# Exploring a minibinder for a GyrI-like protein

Our target was a GyrI-like domain-containing protein from Paenibacillus.

Target sequence: MKFRIENKEAFQVIGLYNRVTPIESGEHPGVEQVWRSLDQDTYAKLNSLNDAGPRRILHVNVGEGVRAKDDYDYYLAVASTRPCPDRFKSYTVSAMTWAVFEMTVPWEKERWHRIYGEWFPSSGYEQIAGPTFQVGPEIEIGLERQVDSGIEHDVELWLPVAKVR

Starting minibinder: MLSEEEEEDFRRFLSEISRAADRASSPSLARRLRRAVFQVRIFVGPYRILYRFADGDFALPLFRR

Modelled complex:
């Protein structure tokens, strides 16, 4: 299983925001609401603000994760050093150590078993409170109309971690 | 776009890990397993939305012609 450790300074994300309550089936009405507000003009504006890495639209999730059904804040956003326009929201991601995992969409349960069942117990790291985010191709897949291709796509999952000591 | 088989597998996975968390022998194991369930649920969100658009369940402005 491919992973890396990255130490990253604090950075701002700017984008669209909603508070999300997960549904037991895995449906995400609150995330869907954000996507419904994303038109071509808004997408172009977000891209123009993206002057820091990662140079992709991010799915930033902020929640305690204490319970499996906890609410979380969701940002569809870009890393940016610029002032936040009125129509967007900003969130400051604190300086953190990240475990970065290569994930596959649409679904591959073995990677989740390996991350939480094998990697965390043996890595010397624990997941800590903080935002998590994904760097994925979902917008590009939609724009290129490749949704029905059956092709697996790579996504990076970024989890905040600290050494266990 | 998860196939019916993939959707069943996803739900079974969440159910299995949730039950394992409830039976965990230590609080730290329980926390890790509950966090796993939480992460899995939020991870699939964007991809599921993309496929609801493709299935014609709703139109997204970004992809409109």
């Amino acid at each position: 299983m491919k992973f890396r450790i990255e130490n990253k300074e604090a950075f701002q994300v700017i984008g669209l925001y909603n508070r999300v309550t997960p549904i037991e089936s895995g449906e995400h009405p609150g995330v869907e609401q954000v996507w419904r507000s994303l038109d071509q003009d808004t997408y172009a504006k977000l891209n123009s603000l993206n002057d820091a890495g990662p140079r992709r639209i991010l799915h930033v999730n902020v929640g305690e994760g204490v319970r499996a059904k906890d609410d979380y804040d969701y940002y569809l956003a870009v890393a940016s050093t610029r002032p936040c326009p009125d129509r967007f929201k900003s969130y400051t991601v604190s300086a953190m150590t990240w475990a970065v995992f290569e994930m596959t969409v649409p679904w591959e349960k073995e990677r989740w078993h390996r991350i939480y069942g094998e990697w965390f117990p043996s890595s010397g790291y624990e997941q800590i409170a903080g935002p998590t985010f994904q760097v994925g191709p979902e917008i590009e897949i939609g724009l290129e109309r490749q949704v029905d291709s059956g092709i697996e796509h790579d996504v990076e999952l970024w989890l905040p971690v600290a050494k266990v000591r | 776009m998860l196939s019916e088989e993939e959707e069943e597998d996803f739900r079974r996975f969440l159910s299995e890990i949730s039950r394992a968390a409830d039976r965990a022998s230590s609080p730290s194991l329980a926390r890790r397993l509950r966090r796993a369930v939480f992460q899995v649920r939020i991870f699939v969100g964007p991809y599921r939305i993309l496929y609801r658009f493709a299935d014609g369940d709703f139109a997204l402005p970004l992809f409109r012609r």

All structures and binding outcomes here were predicted by computation, and none was measured.

## R32E + F43Y

We began in the binder's second helix. Arg32 hydrogen-bonded to the backbone of the target's Tyr116, while Phe43 nestled among its Met103, Val105, Trp112, Gln134 and Val155.

Predicted affinity decreased sharply, and no reliable complex emerged. Either the charge reversal or a hydroxyl in greasy surroundings could have been responsible.

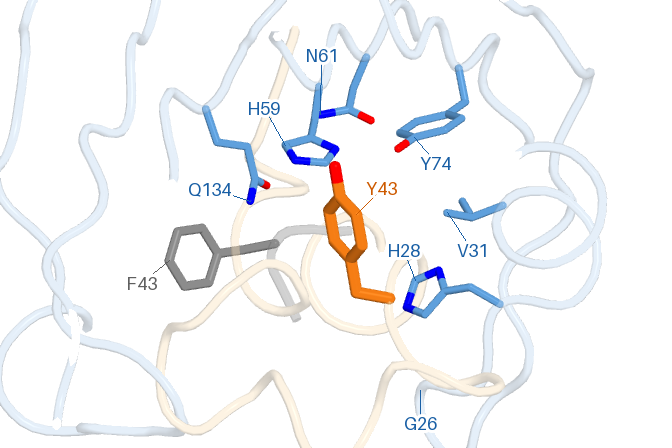
F43Y overlaid on the earlier pose near the target's His59, Asn61 and Gln134, with the old side chain gray, the new orange and target residues blue. Only one of the repeated predictions is pictured each time, with dashes for its possible hydrogen bonds; the text follows the consensus of the predictions, so the two can differ.

## F13M + F43S + V44I + Y47F

The starting design remained our template, the best so far. Its Phe13 lay against the target's Trp107, Lys109, Trp112 and His113. Phe43 occupied the hydrophobic patch, Val44 grazed the target, and Tyr47 covered the target's Val105 and Pro106.

This variant ranked far worse, with its placement uncertain. Losing two interface rings was a plausible cause.

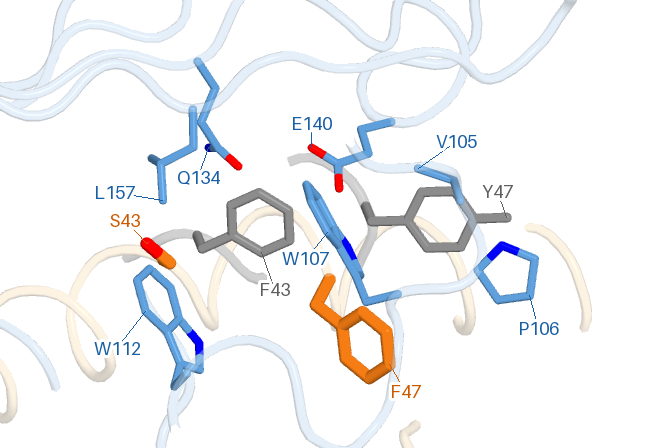
Y47F and F43S beside the target's Val105, Pro106 and Trp112.

## F13E + F63Y

Here the binder's Phe13 became an acid, and its tail residue Phe63, which touched the target's Ile139, Gly142 and Leu143, gained a hydroxyl.

The pair came out far behind in the prediction, without a trustworthy binding mode. A charge probably suited the target's tryptophans poorly.

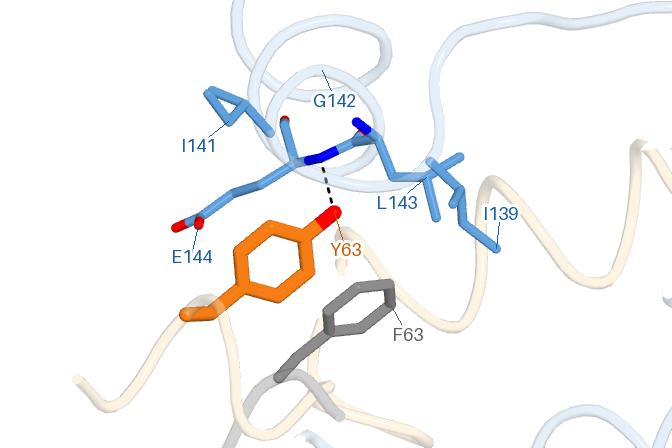
F63Y near the target's Ile139, Gly142 and Leu143.

## F13L + A59P

This step kept the binder's position 13 hydrophobic but removed its ring. Ala59, also replaced, only brushed the target's Arg36.

The design underperformed badly in silico. Leu13 still reached the target's Lys109 and Trp112 but lost Trp107 and His113, suggesting that greasiness alone was insufficient. The proline may have contributed too.

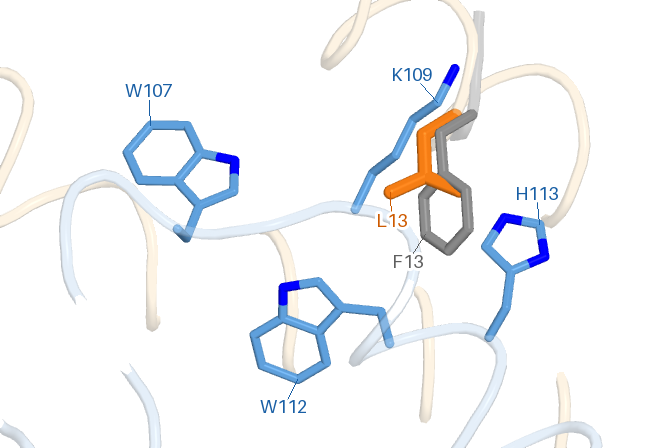
F13L among the target's Trp107, Lys109, Trp112 and His113.

## E6R + I17V + R52H + A54D

The binder's Glu6 skimmed the target's Trp107, and Ile17 had no lasting contact. Arg52 formed a salt bridge with the target's Glu32, and Ala54 met its Val147.

Predicted affinity fell steeply. With no dependable complex to inspect, the cause stayed open.

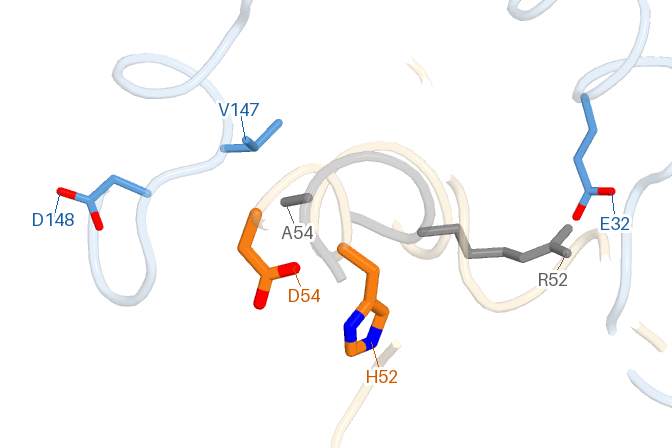
A54D and R52H near the target's Glu32 and Val147.

## R52M + L60P

Next came the binder's salt-bridging Arg52 again, together with Leu60, which rested on the target's Trp35 and Arg36.

The ranking was essentially unchanged, and we kept the template. Met52 made no persistent contact and Pro60 only grazed the target's Trp35, so both original interactions appeared dispensable.

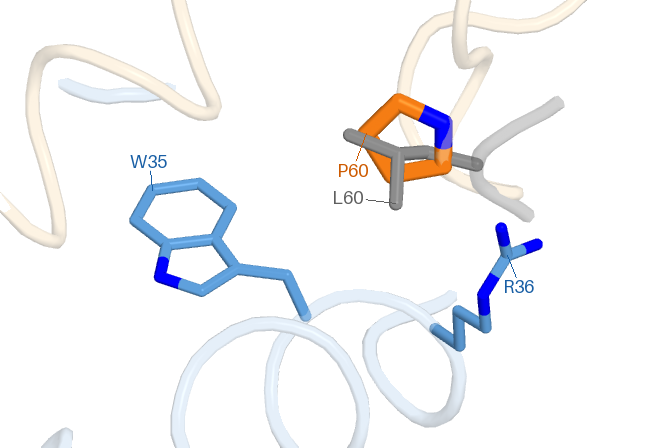
L60P beside the target's Trp35 and Arg36.

## R35F + G45A

In the binder's second helix, Arg35 leaned on the target's Gln127, and Gly45 scarcely reached its His28.

Predicted affinity increased, and this became the template. Phe35 spread across the target's Gly65, Gln127 and Ile128, while Ala45 settled against its His28. The ring probably buried more surface, and alanine favors helices more than glycine does, but the credit could not be divided.

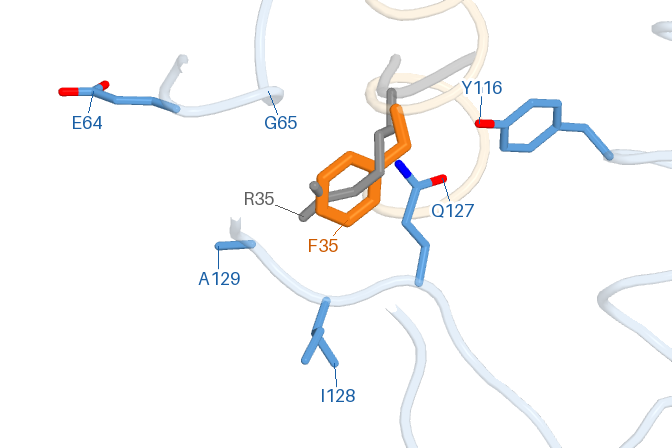
R35F near the target's Gly65, Gln127 and Ile128.

## L2I + A36K + V40T + Y47F

In the new template, Leu2 touched the target's Pro106, Ala36 its Tyr116, Val40 its Trp107 and Trp112, and Tyr47 its Val105 and Glu138.

The combination ranked much worse and could not be placed with confidence. Bulky lysine and polar threonine may have fitted poorly against the aromatic rings.

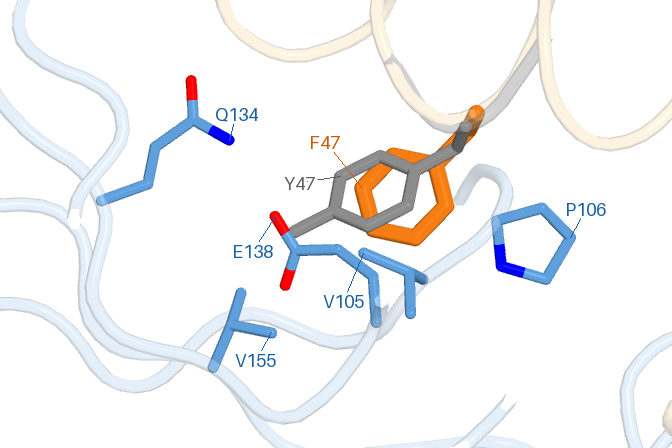
Y47F overlaid on the earlier pose near the target's Val105, Pro106 and Glu138.

## F35N + F38Q + A45D + L50K

All these replacements added polarity. The binder's Phe35 lay by the target's Gln127 and Ile128, Phe38 on its Gly65 and Tyr72, Ala45 on its His28, and Leu50 on its Trp35, Glu138 and Val147.

The variant fell far behind in the prediction, with no convincing complex. Stripping away so much hydrophobic surface was the likely reason.

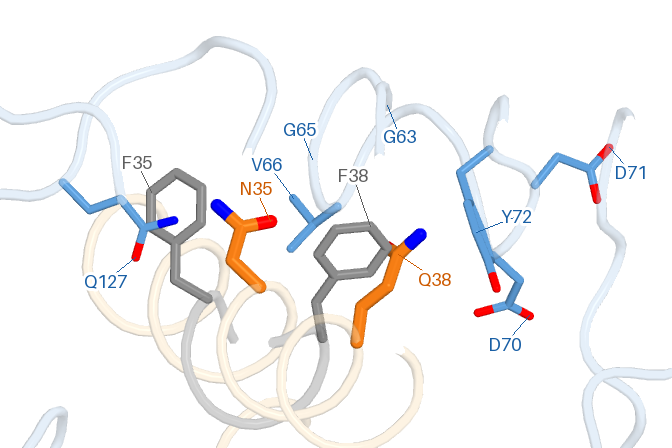
F35N and F38Q near the target's Gly65, Tyr72 and Gln127.

## R32W + F35N + F38L + R64T

We revisited the binder's Phe35 and Phe38, along with Arg32, at the target's Tyr116 and Pro121, and Arg64, whose backbone bonded to the target's Gln40.

Predicted affinity dropped a long way. The new Trp32 reached the target's Tyr116 and Phe120 but lacked the old hydrogen bond. Asn35 bonded to the target's Gln127, Leu38 left its Tyr72 for Ala68, and Thr64 preserved the backbone bond. The new contacts apparently could not make up for those lost.

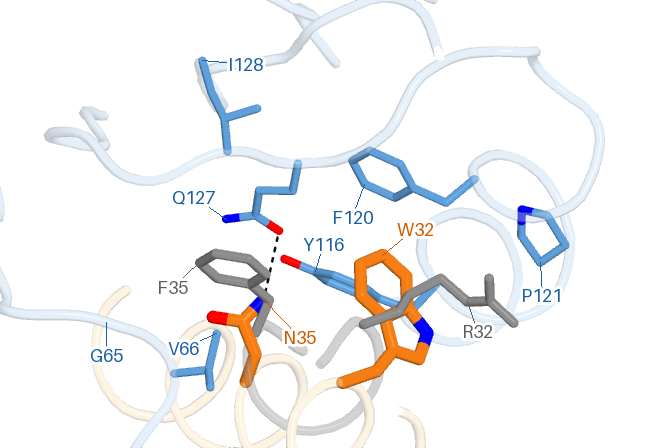
F35N and R32W near the target's Tyr116, Phe120 and Gln127.

## R41N + F53Q + A54R + P61Q

The binder's Arg41 bonded to the backbone of the target's Ala68. Phe53 brushed the target's Arg145, Ala54 met its Val147, and Pro61 its Arg36 and Asp39.

This design came out about level in the prediction, so the template stood. Asn41 kept the bond and added one to the target's His28. The other replaced residues lost touch, suggesting that their contacts had mattered little.

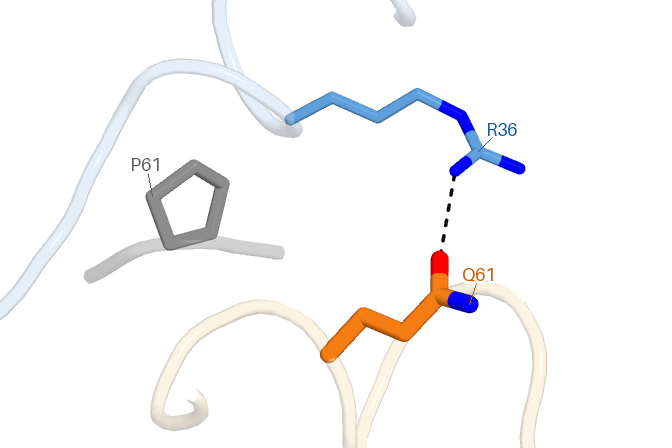
P61Q near the target's Arg36, with the old binder overlaid on the new pose.

## V40Q + I42R + P46M + R65N

The binder's Val40 sat against the target's Trp107 and Trp112, Ile42 against its Asn61 and Tyr72, and Pro46 against its Trp35 and His59. Arg65 hardly touched.

The variant ranked far worse. Gln40 hydrogen-bonded to the target's Trp112 and Tyr116, and Arg42 to its Gly63 backbone. However, the binder shifted, and its Phe13 lost the target's Trp107 and Lys109. The new bonds probably did not repay the cost of burying polar groups and disturbing the packing.

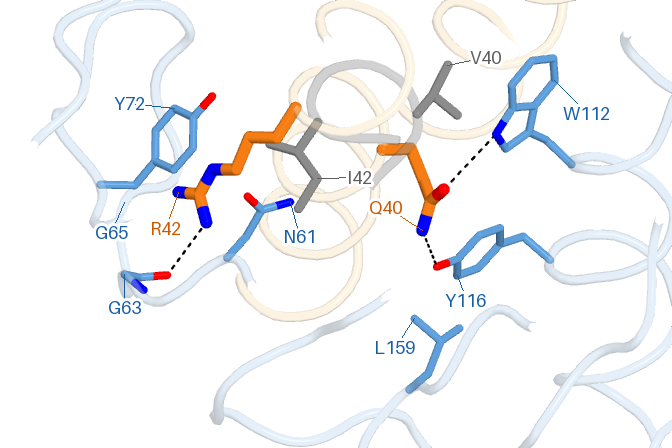
I42R and V40Q near the target's Gly63, Tyr72, Trp112 and Tyr116.

## Q39E + P46L + R48A + F63R

The binder's Gln39 lay among the target's Trp112, Tyr116 and Leu159 and hydrogen-bonded to its Thr132. Pro46 met the target's Trp35 and His59, Arg48 bonded to its Gly26 backbone, and Phe63 covered its Trp35 and the loop around Ile139.

This design outperformed the template in silico and took its place. Glu39 kept those contacts and added the target's Leu157, while Leu46 met its His59 and Tyr74. Ala48 and Arg63 made only glancing contact. The binder shifted, and its Arg41 gained a salt bridge to the target's Asp70. Removing a proline may have steadied the helix, though no replacement was tested alone.

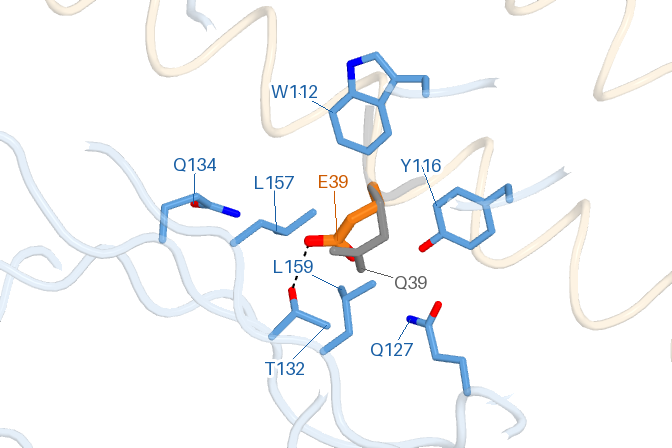
Q39E among the target's Trp112, Tyr116, Thr132 and Leu157.

## R32L + L60Y

In this template, Arg32 rested on the target's Pro121, and Leu60 now touched its Pro137 and His153.

Predicted affinity decreased greatly. Leu32 moved onto the target's Tyr116 and Phe120, Tyr60 found no stable partner, and the binder's Leu2 and Asp9 lost the target's Trp107. Either replacement might have unseated the binder.

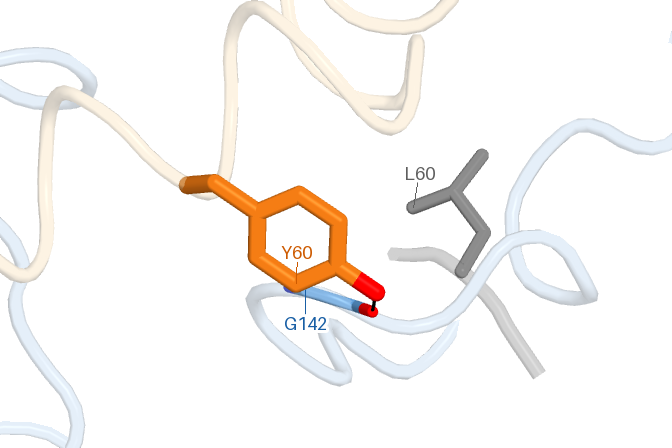
L60Y near the target's Gly142, with the old binder overlaid on the new pose.

## F13V + R32E + A45F + D55H

The binder's Phe13 contacted the target's Trp107, Lys109 and Trp112, Arg32 its Pro121, and Ala45 its His28. Asp55 grazed the target's Arg145.

In silico, the variant underperformed by a wide margin and had no reliable placement. Besides the changes at 13 and 32, a large ring at 45 may have crowded the interface.

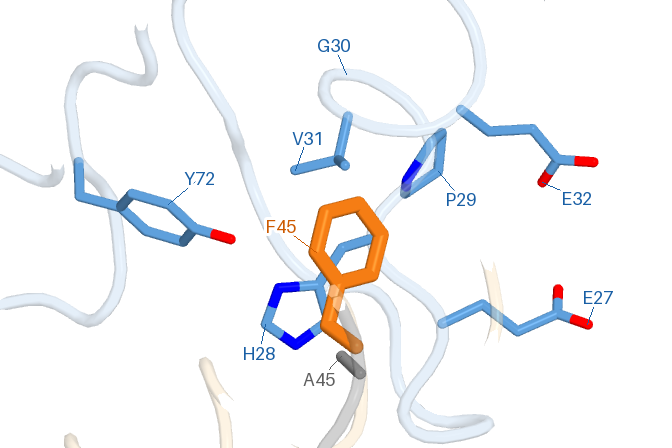
A45F overlaid on the earlier pose near the target's His28 and Val31.

## I49V + D55N + F58L + A59P

The binder's Ile49 touched the target's Val31 and Glu32, and Asp55 was peripheral. Phe58 lay on the target's Trp35, Ile139 and Ile141, while Ala59 made a backbone hydrogen bond with its Glu140.

This one ranked worse. Val49 kept its neighbors and added the target's Trp35, but Asn55 and Leu58 lost contact, and Pro59 lost the bond as the binder shifted. Proline has no amide hydrogen to donate, which may have helped loosen the tail.

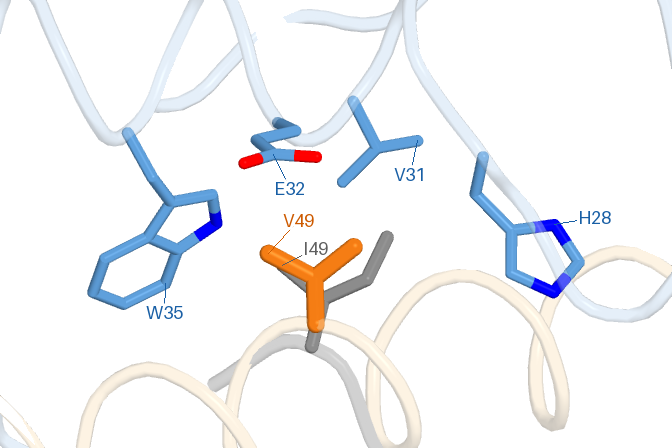
I49V beside the target's Val31, Glu32 and Trp35.

## F13Y + R32F + Y47L + P61K

Again the binder's Phe13 lay at the target's Trp107, and Arg32 at its Pro121. Tyr47 spanned the target's Val105, Pro106, Gln134, Pro137 and Val155 and bonded to its Gly136 backbone. Pro61 touched the target's Glu138 and bonded to its His153.

The design came out well behind in the prediction. Tyr13 lost the target's Trp107, Phe32 moved to its Tyr116 and Phe120, Leu47 retained only its Val105, and Lys61 detached. These losses probably added up.

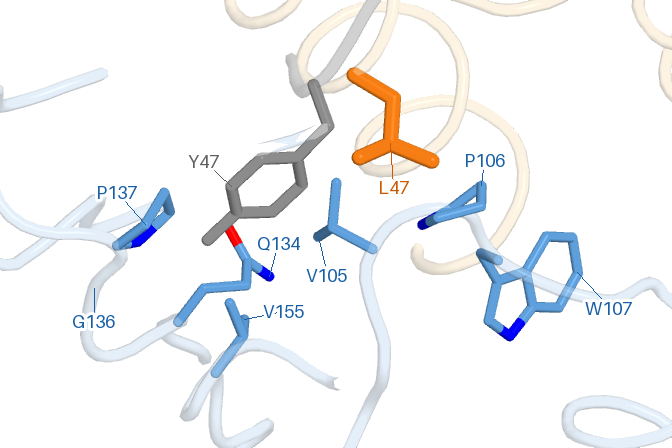
Y47L near the target's Val105, Gly136 and Pro137.

## The design and its interface

The best design carried R35F + G45A and Q39E + P46L + R48A + F63R. It ranked better than the start, with a confidently predicted interface.

Final sequence: MLSEEEEEDFRRFLSEISRAADRASSPSLARRLRFAVFEVRIFVALYAILYRFADGDFALPLRRR

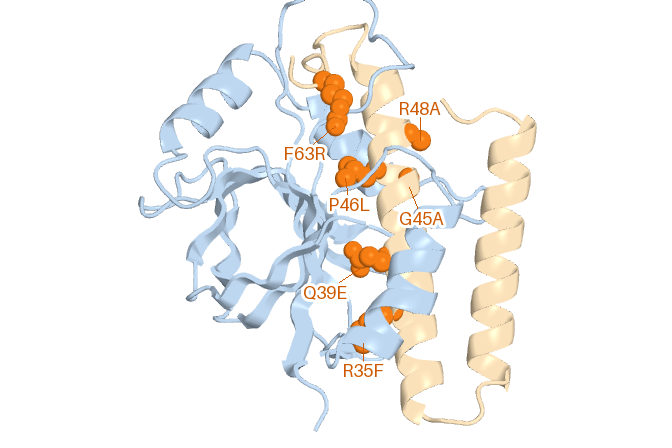
The final complex, with the target pale blue, the binder pale orange and side chains differing from the start as orange spheres.

The predictions favored a largely hydrophobic binder face against the target's Trp107, Trp112 and Tyr116, built from Phe13, small Ala36, Val40 and Phe43. The binder's Phe38 and Ile42 covered the target's Tyr72, and Tyr47 offered both a ring and a hydrogen bond. The gains came with an aromatic at 35, helix-friendly Ala45 and Leu46, and a Glu39 that preserved the bond to the target's Thr132. In the final pose, the tail also contributed through Phe58 and the backbone of Ala59.

Every variant that replaced the binder's Phe13, Arg32, Phe43 or Tyr47 ranked far worse, although always alongside other replacements. The predictions also argued against polar residues at 38, 40 and 42, bulk at 36 or 45, and proline at 59. Positions 52 to 54 tolerated change on the templates tested, whereas extra hydrogen bonds did not rescue designs that gave up central packing.